Interviewer: What is the target?

Designer: A bacterial OsmC family protein, possibly just one domain. The site is a largely hydrophobic surface formed by helices, a strand and nearby loops.

Interviewer: The target sequence is: MHQIVVKYEGDLRTRARHLQSGNEIVTDAPIDNHGKGEAFSPTDLASAALASCILTIMGIVGERGGMELKGTRAEVTKDMSPNPRRISSIHVKIYFKIKSR

The starting nanobody is: EVQLAESGGGLVEPGGSLRLSCAASGRNSTILIMGWGRQAPGKQRELVATINTDGSALYVDSVKGRFTISRDNAKNTVYLQMNSLKPEDTAVYYCNAIYVGSGLSPSDSWGQGTQVTVSS

Predicted complex (target, then binder):
């Protein structure tokens, strides 16, 4: 029944395994929250996941509609609020790649 | 879920113009990309134009130079100005939105469509 298993590995690091594919994602707390900043933080990963889902839906709509959208990119910024430390907003800015014709 | 309402379709002679409008409702959602698709009888629906929040737009080759997509972000409304219409533009035109709903749930929606008929 489990699709993903996430394990705390100590030192504010986690390892998530997608069971069907065997792919893994590692997180590390950011430097400003007692980590080493050597991988996506958990909140960076959440922010990236939102952008990835948006781009995937765009890709499905484009492929079904016959429009070439390959090369579209997103820039993602998360805003953090203190007390308690939390994500306050996620900004996703999308850039089409307009091919020369 | 974002609901889309198209208007502005009709019957027009070749060479004529029409302006389609589509209002999005469901204001608890952030709409990122809007667009127009069309479906002619016996054919699959195809995208015609798409527009980003910053106004940058993409078009299929068959409408470049004739159609202009635009949007009003404050009203969550997208427009399609269709000039130099041809009989092959005859189709039901559908509005499209790609958005993030409440609970950070990305999705897409299509409207019910508005008929455009280009005929002598």
């Amino acid at each position: 029944m489990h699709q993903i298993v996430v394990k705390y590995e100590g030192d504010l690091r986690t390892r998530a395994r997608h069971l069907q594919s065997g792919n893994e994602i590692v997180t590390d707390a950011p430097i400003d929250n007692h980590g080493k900043g050597e991988a996506f933080s958990p909140t960076d990963l959440a922010s990236a996941a939102l952008a990835s889902c948006i781009l995937t839906i765009m890709g499905i709509v484009g492929e079904r509609g016959g429009m070439e959208l390959k090369g579209t990119r997103a820039e993602v910024t998360k805003d953090m609020s203190p007390n308690p430390r939390r994500i306050s907003s996620i900004h996703v800015k999308i850039y089409f790649k307009i091919k020369s014709r | 879920e974002v609901q889309l309402a198209e208007s502005g379709g009709g019957l027009v002679e070749p060479g004529g113009s029409l302006r389609l409008s589509c209002a999005a409702s469901g204001r608890n959602s952030t709409i990122l990309i809007m667009g127009w698709g069309r479906q002619a009888p016996g054919k699959q629906r195809e995208l015609v134009a798409t527009i980003n929040t910053d106004g940058s737009a993409l078009y299929v080759d068959s409408v470049k130079g004739r159609f202009t997509i635009s949007r009003d972000n404050a009203k969550n409304t997208v427009y399609l100005q269709m000039n130099s219409l041809k009989p092959e533009d005859t189709a039901v035109y559908y509005c499209n939105a790609i958005y993030v709903g409440s609970g950070l749930s990305p999705s897409d929606s299509w409207g019910q469509g508005t008929q455009v008929t280009v005929s002598s």

What are the outcomes based on?

Designer: Structures and outcomes are all computed, not measured, and every verdict reflects a predicted score for the interface. Numbering runs sequentially along each chain, rather than by an antibody scheme. Substitutions are always in the binder, each step modifying the running best.

Interviewer: What do L58W and I98F do?

Designer: The pair is far inferior by the score. L58 in CDR2 touched target M67, F96 and I98, while the binder's own I98, in CDR3, met target I57, M58 and V61. No reliable pose remains. The rings may be too bulky, but neither is tested alone.

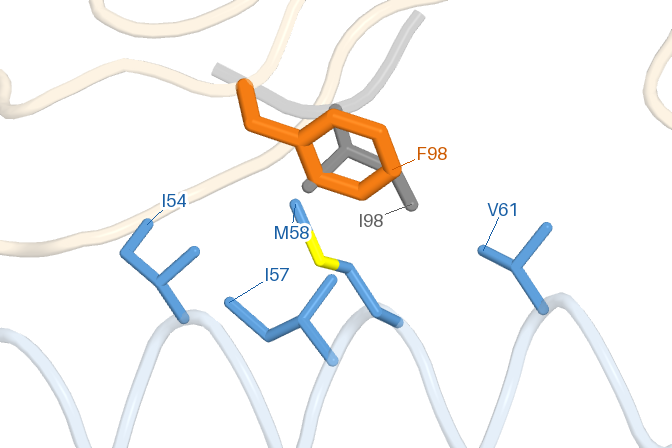
I98F beside target I57, M58 and V61, with the old side chain gray, the new one orange and target residues blue. Throughout, dashed lines are the polar contacts of just the one model drawn; the description keeps to bonds found in a majority of the models.

Interviewer: And P106A, in CDR3?

Designer: By the score it is superior, and becomes the running best. Alanine keeps proline's contacts with target C53 and I54 but leaves L50. Losing a contact doesn't explain the gain; perhaps the loop settles better without proline's rigid ring.

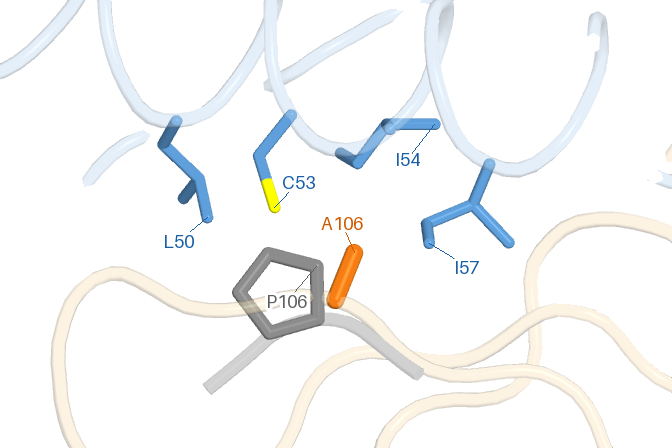
P106A near target L50, C53 and I54.

Interviewer: What about L32K and I33L in CDR1?

Designer: They are superior by the score, and both carry forward. K32 retains target I54, reaches I94 and hydrogen-bonds to V92's backbone. L33 adds target I94 to its contacts with M58 and F96. Either could help by engaging the strand.

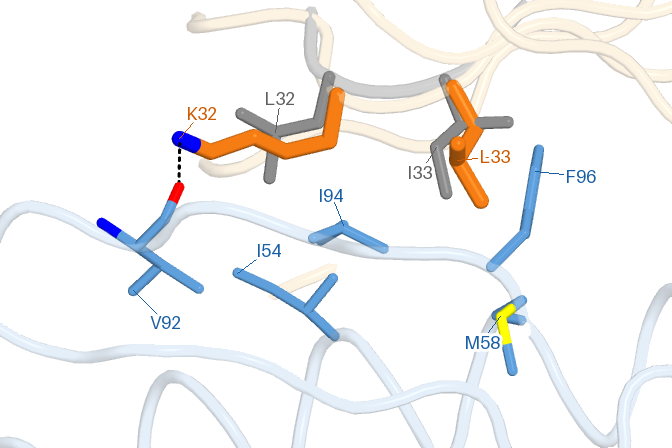
L32K and I33L with target I54, M58, V92, I94 and F96.

Interviewer: Next, N52E, I98L and A106P?

Designer: The score rates these far inferior, and no dependable pose emerges. N52 in CDR2 hydrogen-bonded to target I94's backbone, while I98 and A106 lay against the helical surface. Glutamate lacks asparagine's side-chain donor, though any of these changes could be responsible.

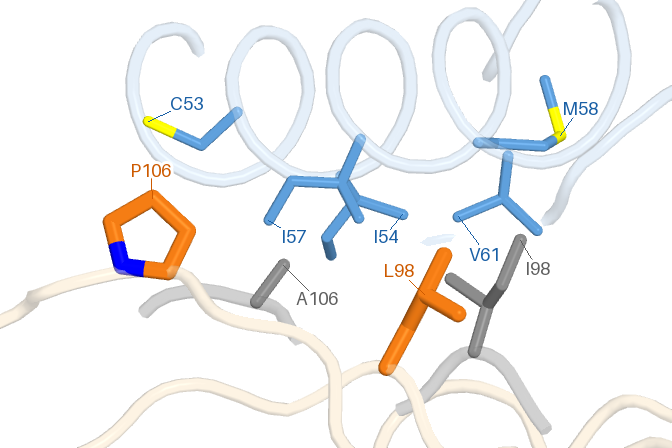
I98L and A106P near target C53, I54, I57, M58 and V61.

Interviewer: How do N96G and A106I fare in CDR3?

Designer: Far inferior by the score, with the binder's placement uncertain. N96 only grazed target V61, but glycine might loosen the loop's base. Isoleucine might also crowd target C53 and I54, where alanine fitted.

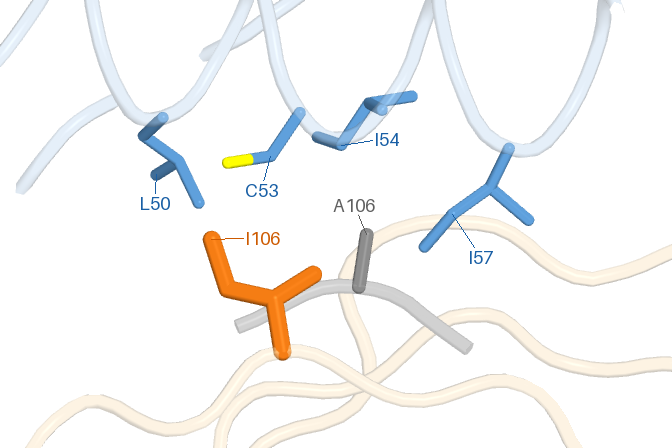
A106I beside target C53 and I54.

Interviewer: And K32S alone?

Designer: That is inferior by the score. Serine only brushes target I54 and I94 and loses the hydrogen bond to V92. Lysine's reach seems useful, offering a hydrocarbon stem for packing and a polar tip.

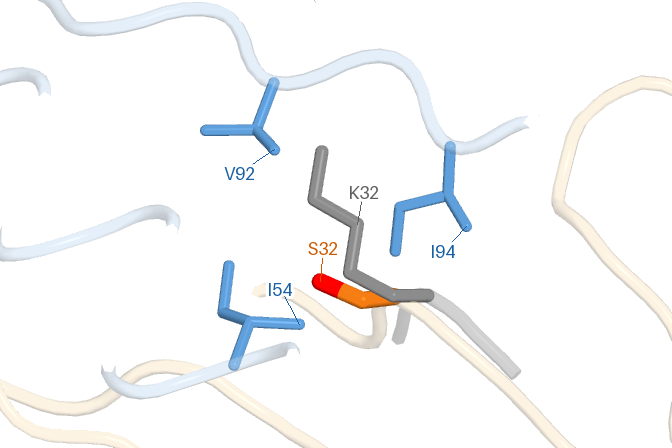
K32S with target I54, V92 and I94.

Interviewer: What follows from N52H, L58Q and L104F?

Designer: A design far inferior by the score, without a trustworthy pose. N52 bonded to target I94, L58 touched target F96, and L104 in CDR3 met target A46. Shape or polarity changes at each, so the cause is unresolved.

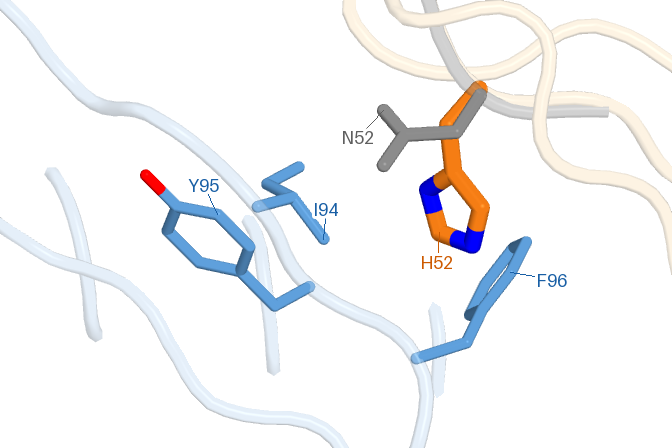
N52H near target I94, Y95 and F96, with the variant laid onto the earlier design's pose.

Interviewer: How about T50I, S56E and L104I?

Designer: This set is superior by the score and becomes the running best. In CDR2, I50 offers target M67 and F96 a more hydrophobic partner than threonine. E56 rests against F96, which serine hardly reached, and hydrogen-bonds to its backbone. I104 extends from target A46 to A49 and L50. Binder D54 also gains a salt bridge with target K93, while N52 loses its packing against I94. No single substitution can take the credit.

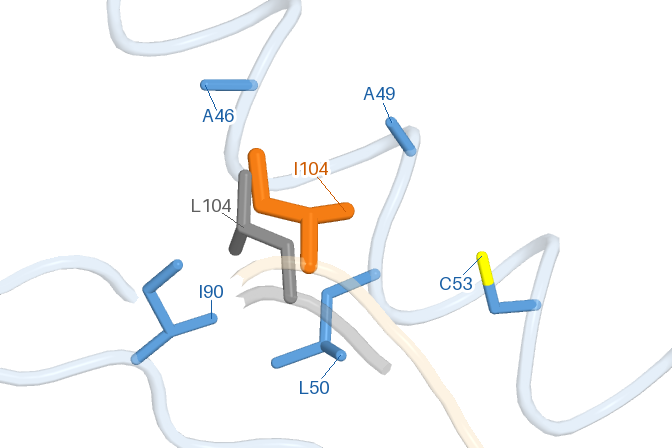
L104I near target A46, A49 and L50.

Interviewer: Then D54F in CDR2 with D108Y in CDR3?

Designer: The score is about level, so neither is kept. F54 trades the salt bridge for packing against target K93 and Y95. Y108 keeps target I57 and V61 and adds a hydrogen bond to R64, without evident net benefit.

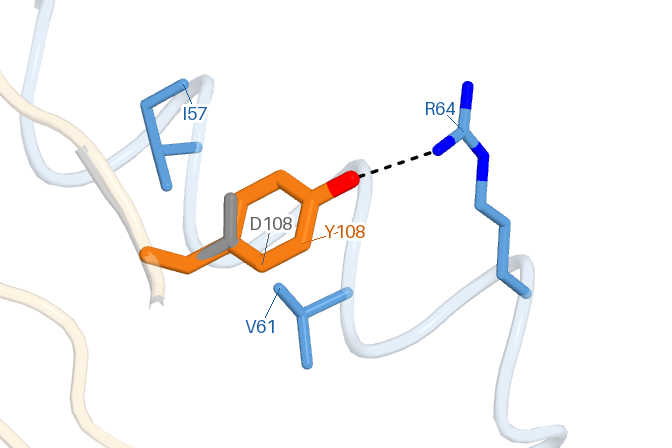
D108Y with target I57, V61 and R64.

Interviewer: What of L58M and I98F?

Designer: They come out inferior by the score. M58 still meets target F96, and F98 adds target I54 to its neighbours. However, framework L47 loses its backbone hydrogen bond to target G65, and E56 its packing against F96. The larger ring may shift the binder.

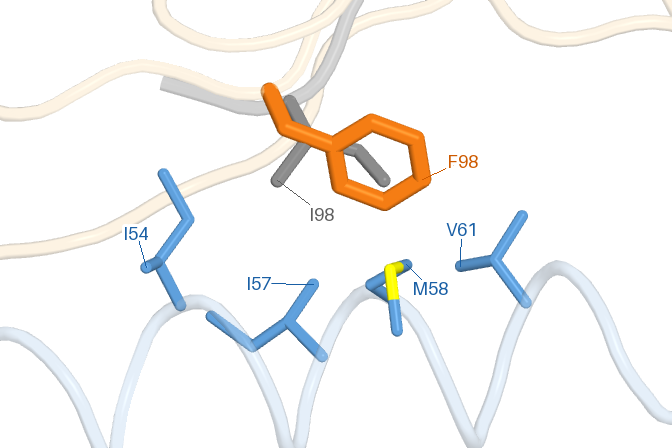
I98F among target I54, I57, M58 and V61.

Interviewer: Suppose D54F, L58I and D108Y come together?

Designer: The score hardly moves, and the running best stays. F54 lies against target K93 and Y95, I58 adds M67 to F96, and Y108 keeps I57 and V61. Binder L47 loses its bond to G65 here too, so that loss alone needn't be costly.

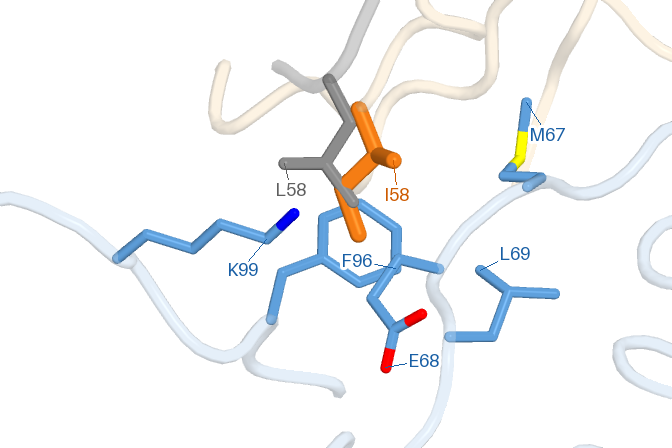
L58I near target M67 and F96.

Interviewer: And A106P by itself?

Designer: Restoring proline is far inferior by the score. It regains target L50, but binder I104 loses target A46 and A49. Proline apparently reshapes the loop at its neighbour's expense.

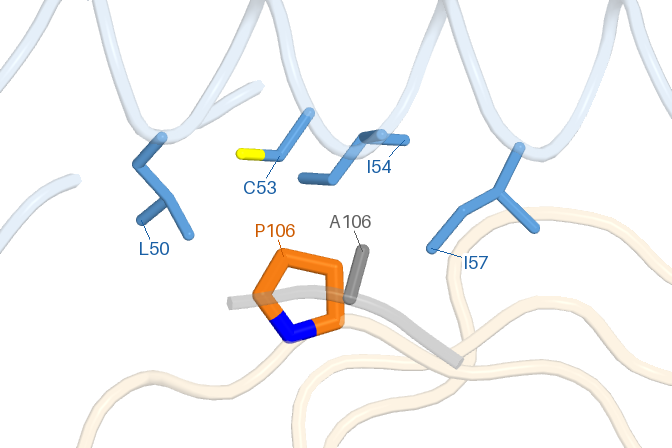
A106P beside target L50, C53 and I54.

Interviewer: What does D54F do alone?

Designer: It roughly ties by the score and isn't retained. Contact with target Y95 replaces the K93 salt bridge, suggesting that the charge pair is replaceable.

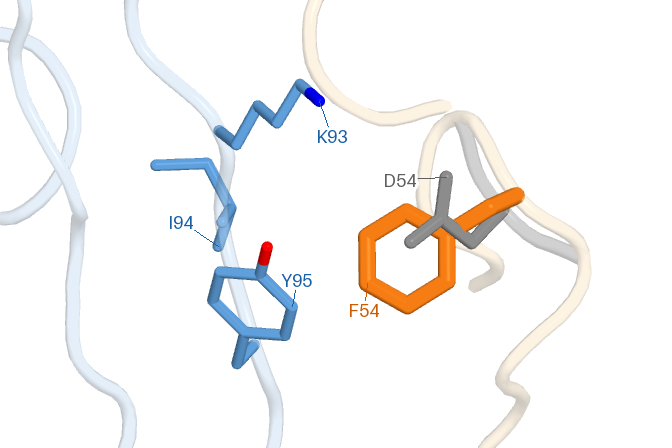
D54F with target K93 and Y95.

Interviewer: How do L58F, I98L and D108Y compare?

Designer: By the score, they are inferior. F58 spreads from target F96 to M67 and L69, and Y108 keeps I57 and V61. L98 gains target I54 but loses V61. Since D108Y appears in level designs, positions 58 and 98 are the likelier causes.

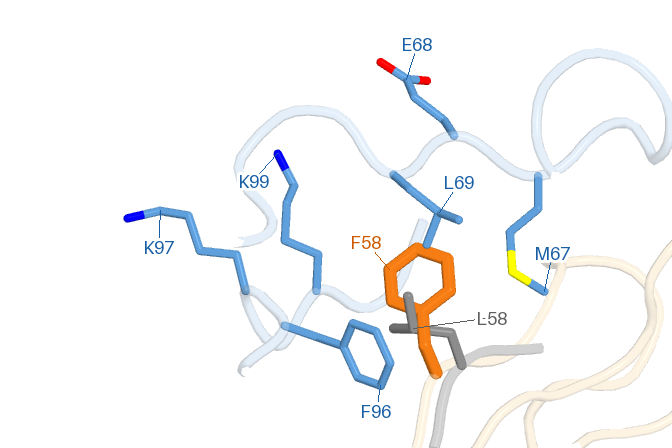
L58F near target M67, L69 and F96.

Interviewer: And D54F with L58I?

Designer: The score shows little difference, leaving the running best in place. F54 again exchanges the salt bridge for target K93 and Y95 packing, and I58 adds M67. Both seem merely tolerated.

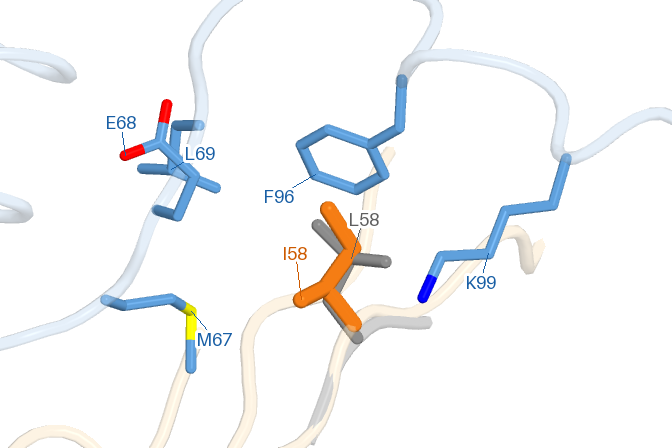
L58I beside target M67 and F96.

Interviewer: What happens with L33N and I98P?

Designer: The result is far inferior by the score. N33 keeps target I94 but loses M58 and F96, and P98 has no lasting target contact. Binder K32 also leaves I54. Stripping hydrophobic cover from the middle of the site is a plausible cause.

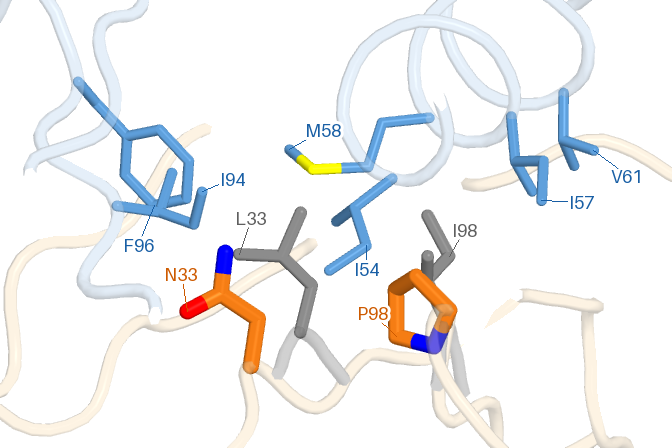
L33N and I98P with target I57, M58, V61, I94 and F96.

Interviewer: What about L58F, I104F and D108M?

Designer: These rank far inferior by the score. F58 spreads over target M67, E68, L69, F96 and K99, and M108 keeps I57 and V61. But F104 abandons target A46, A49 and L50 for I90, and binder L47 loses G65 and M67. The rings may displace the binder.

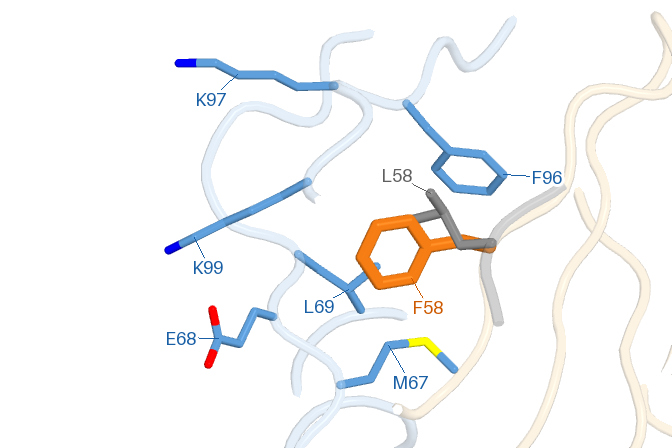
L58F near target M67, E68, L69, F96 and K99.

Interviewer: Which design is best overall?

Designer: The one carrying L32K, I33L, T50I, S56E, L104I and P106A. It is far superior to the start by the score, with moderate confidence in its predicted interface.

Its sequence is: EVQLAESGGGLVEPGGSLRLSCAASGRNSTIKLMGWGRQAPGKQRELVAIINTDGEALYVDSVKGRFTISRDNAKNTVYLQMNSLKPEDTAVYYCNAIYVGSGISASDSWGQGTQVTVSS

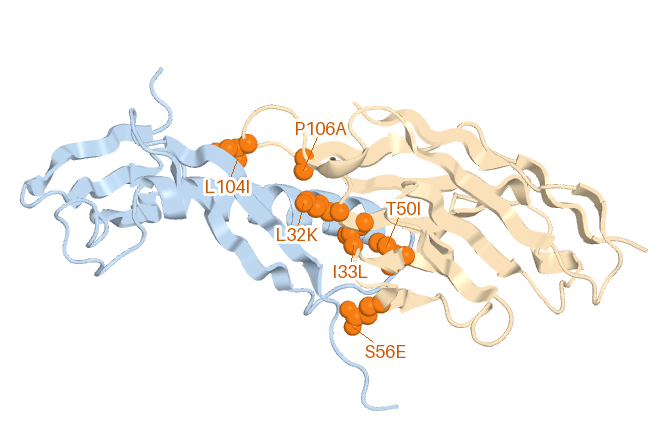
The final complex, target pale blue and binder pale orange, with side chains that differ from the start as orange spheres.

Interviewer: So what does this target want?

Designer: The predictions favor aliphatic side chains over its hydrophobic surface: binder I98 against target I57, M58 and V61, L33 against M58 and F96, I50 against M67 and F96, and I104 against A46, A49 and L50. Binder L47, L58 and V100 complete that cover. Polar partners suit the strand's backbone, with N52 bonding to target I94 and E56 to F96. The clearest single-position preferences are lysine over serine at binder 32 and alanine over proline at 106, while 54 accepts aspartate or phenylalanine.

The predictions discourage replacing binder N52 or I98, or putting aromatics at 58 or 104, though that evidence comes from combined substitutions. Extra contacts alone do not reliably improve the predicted fit.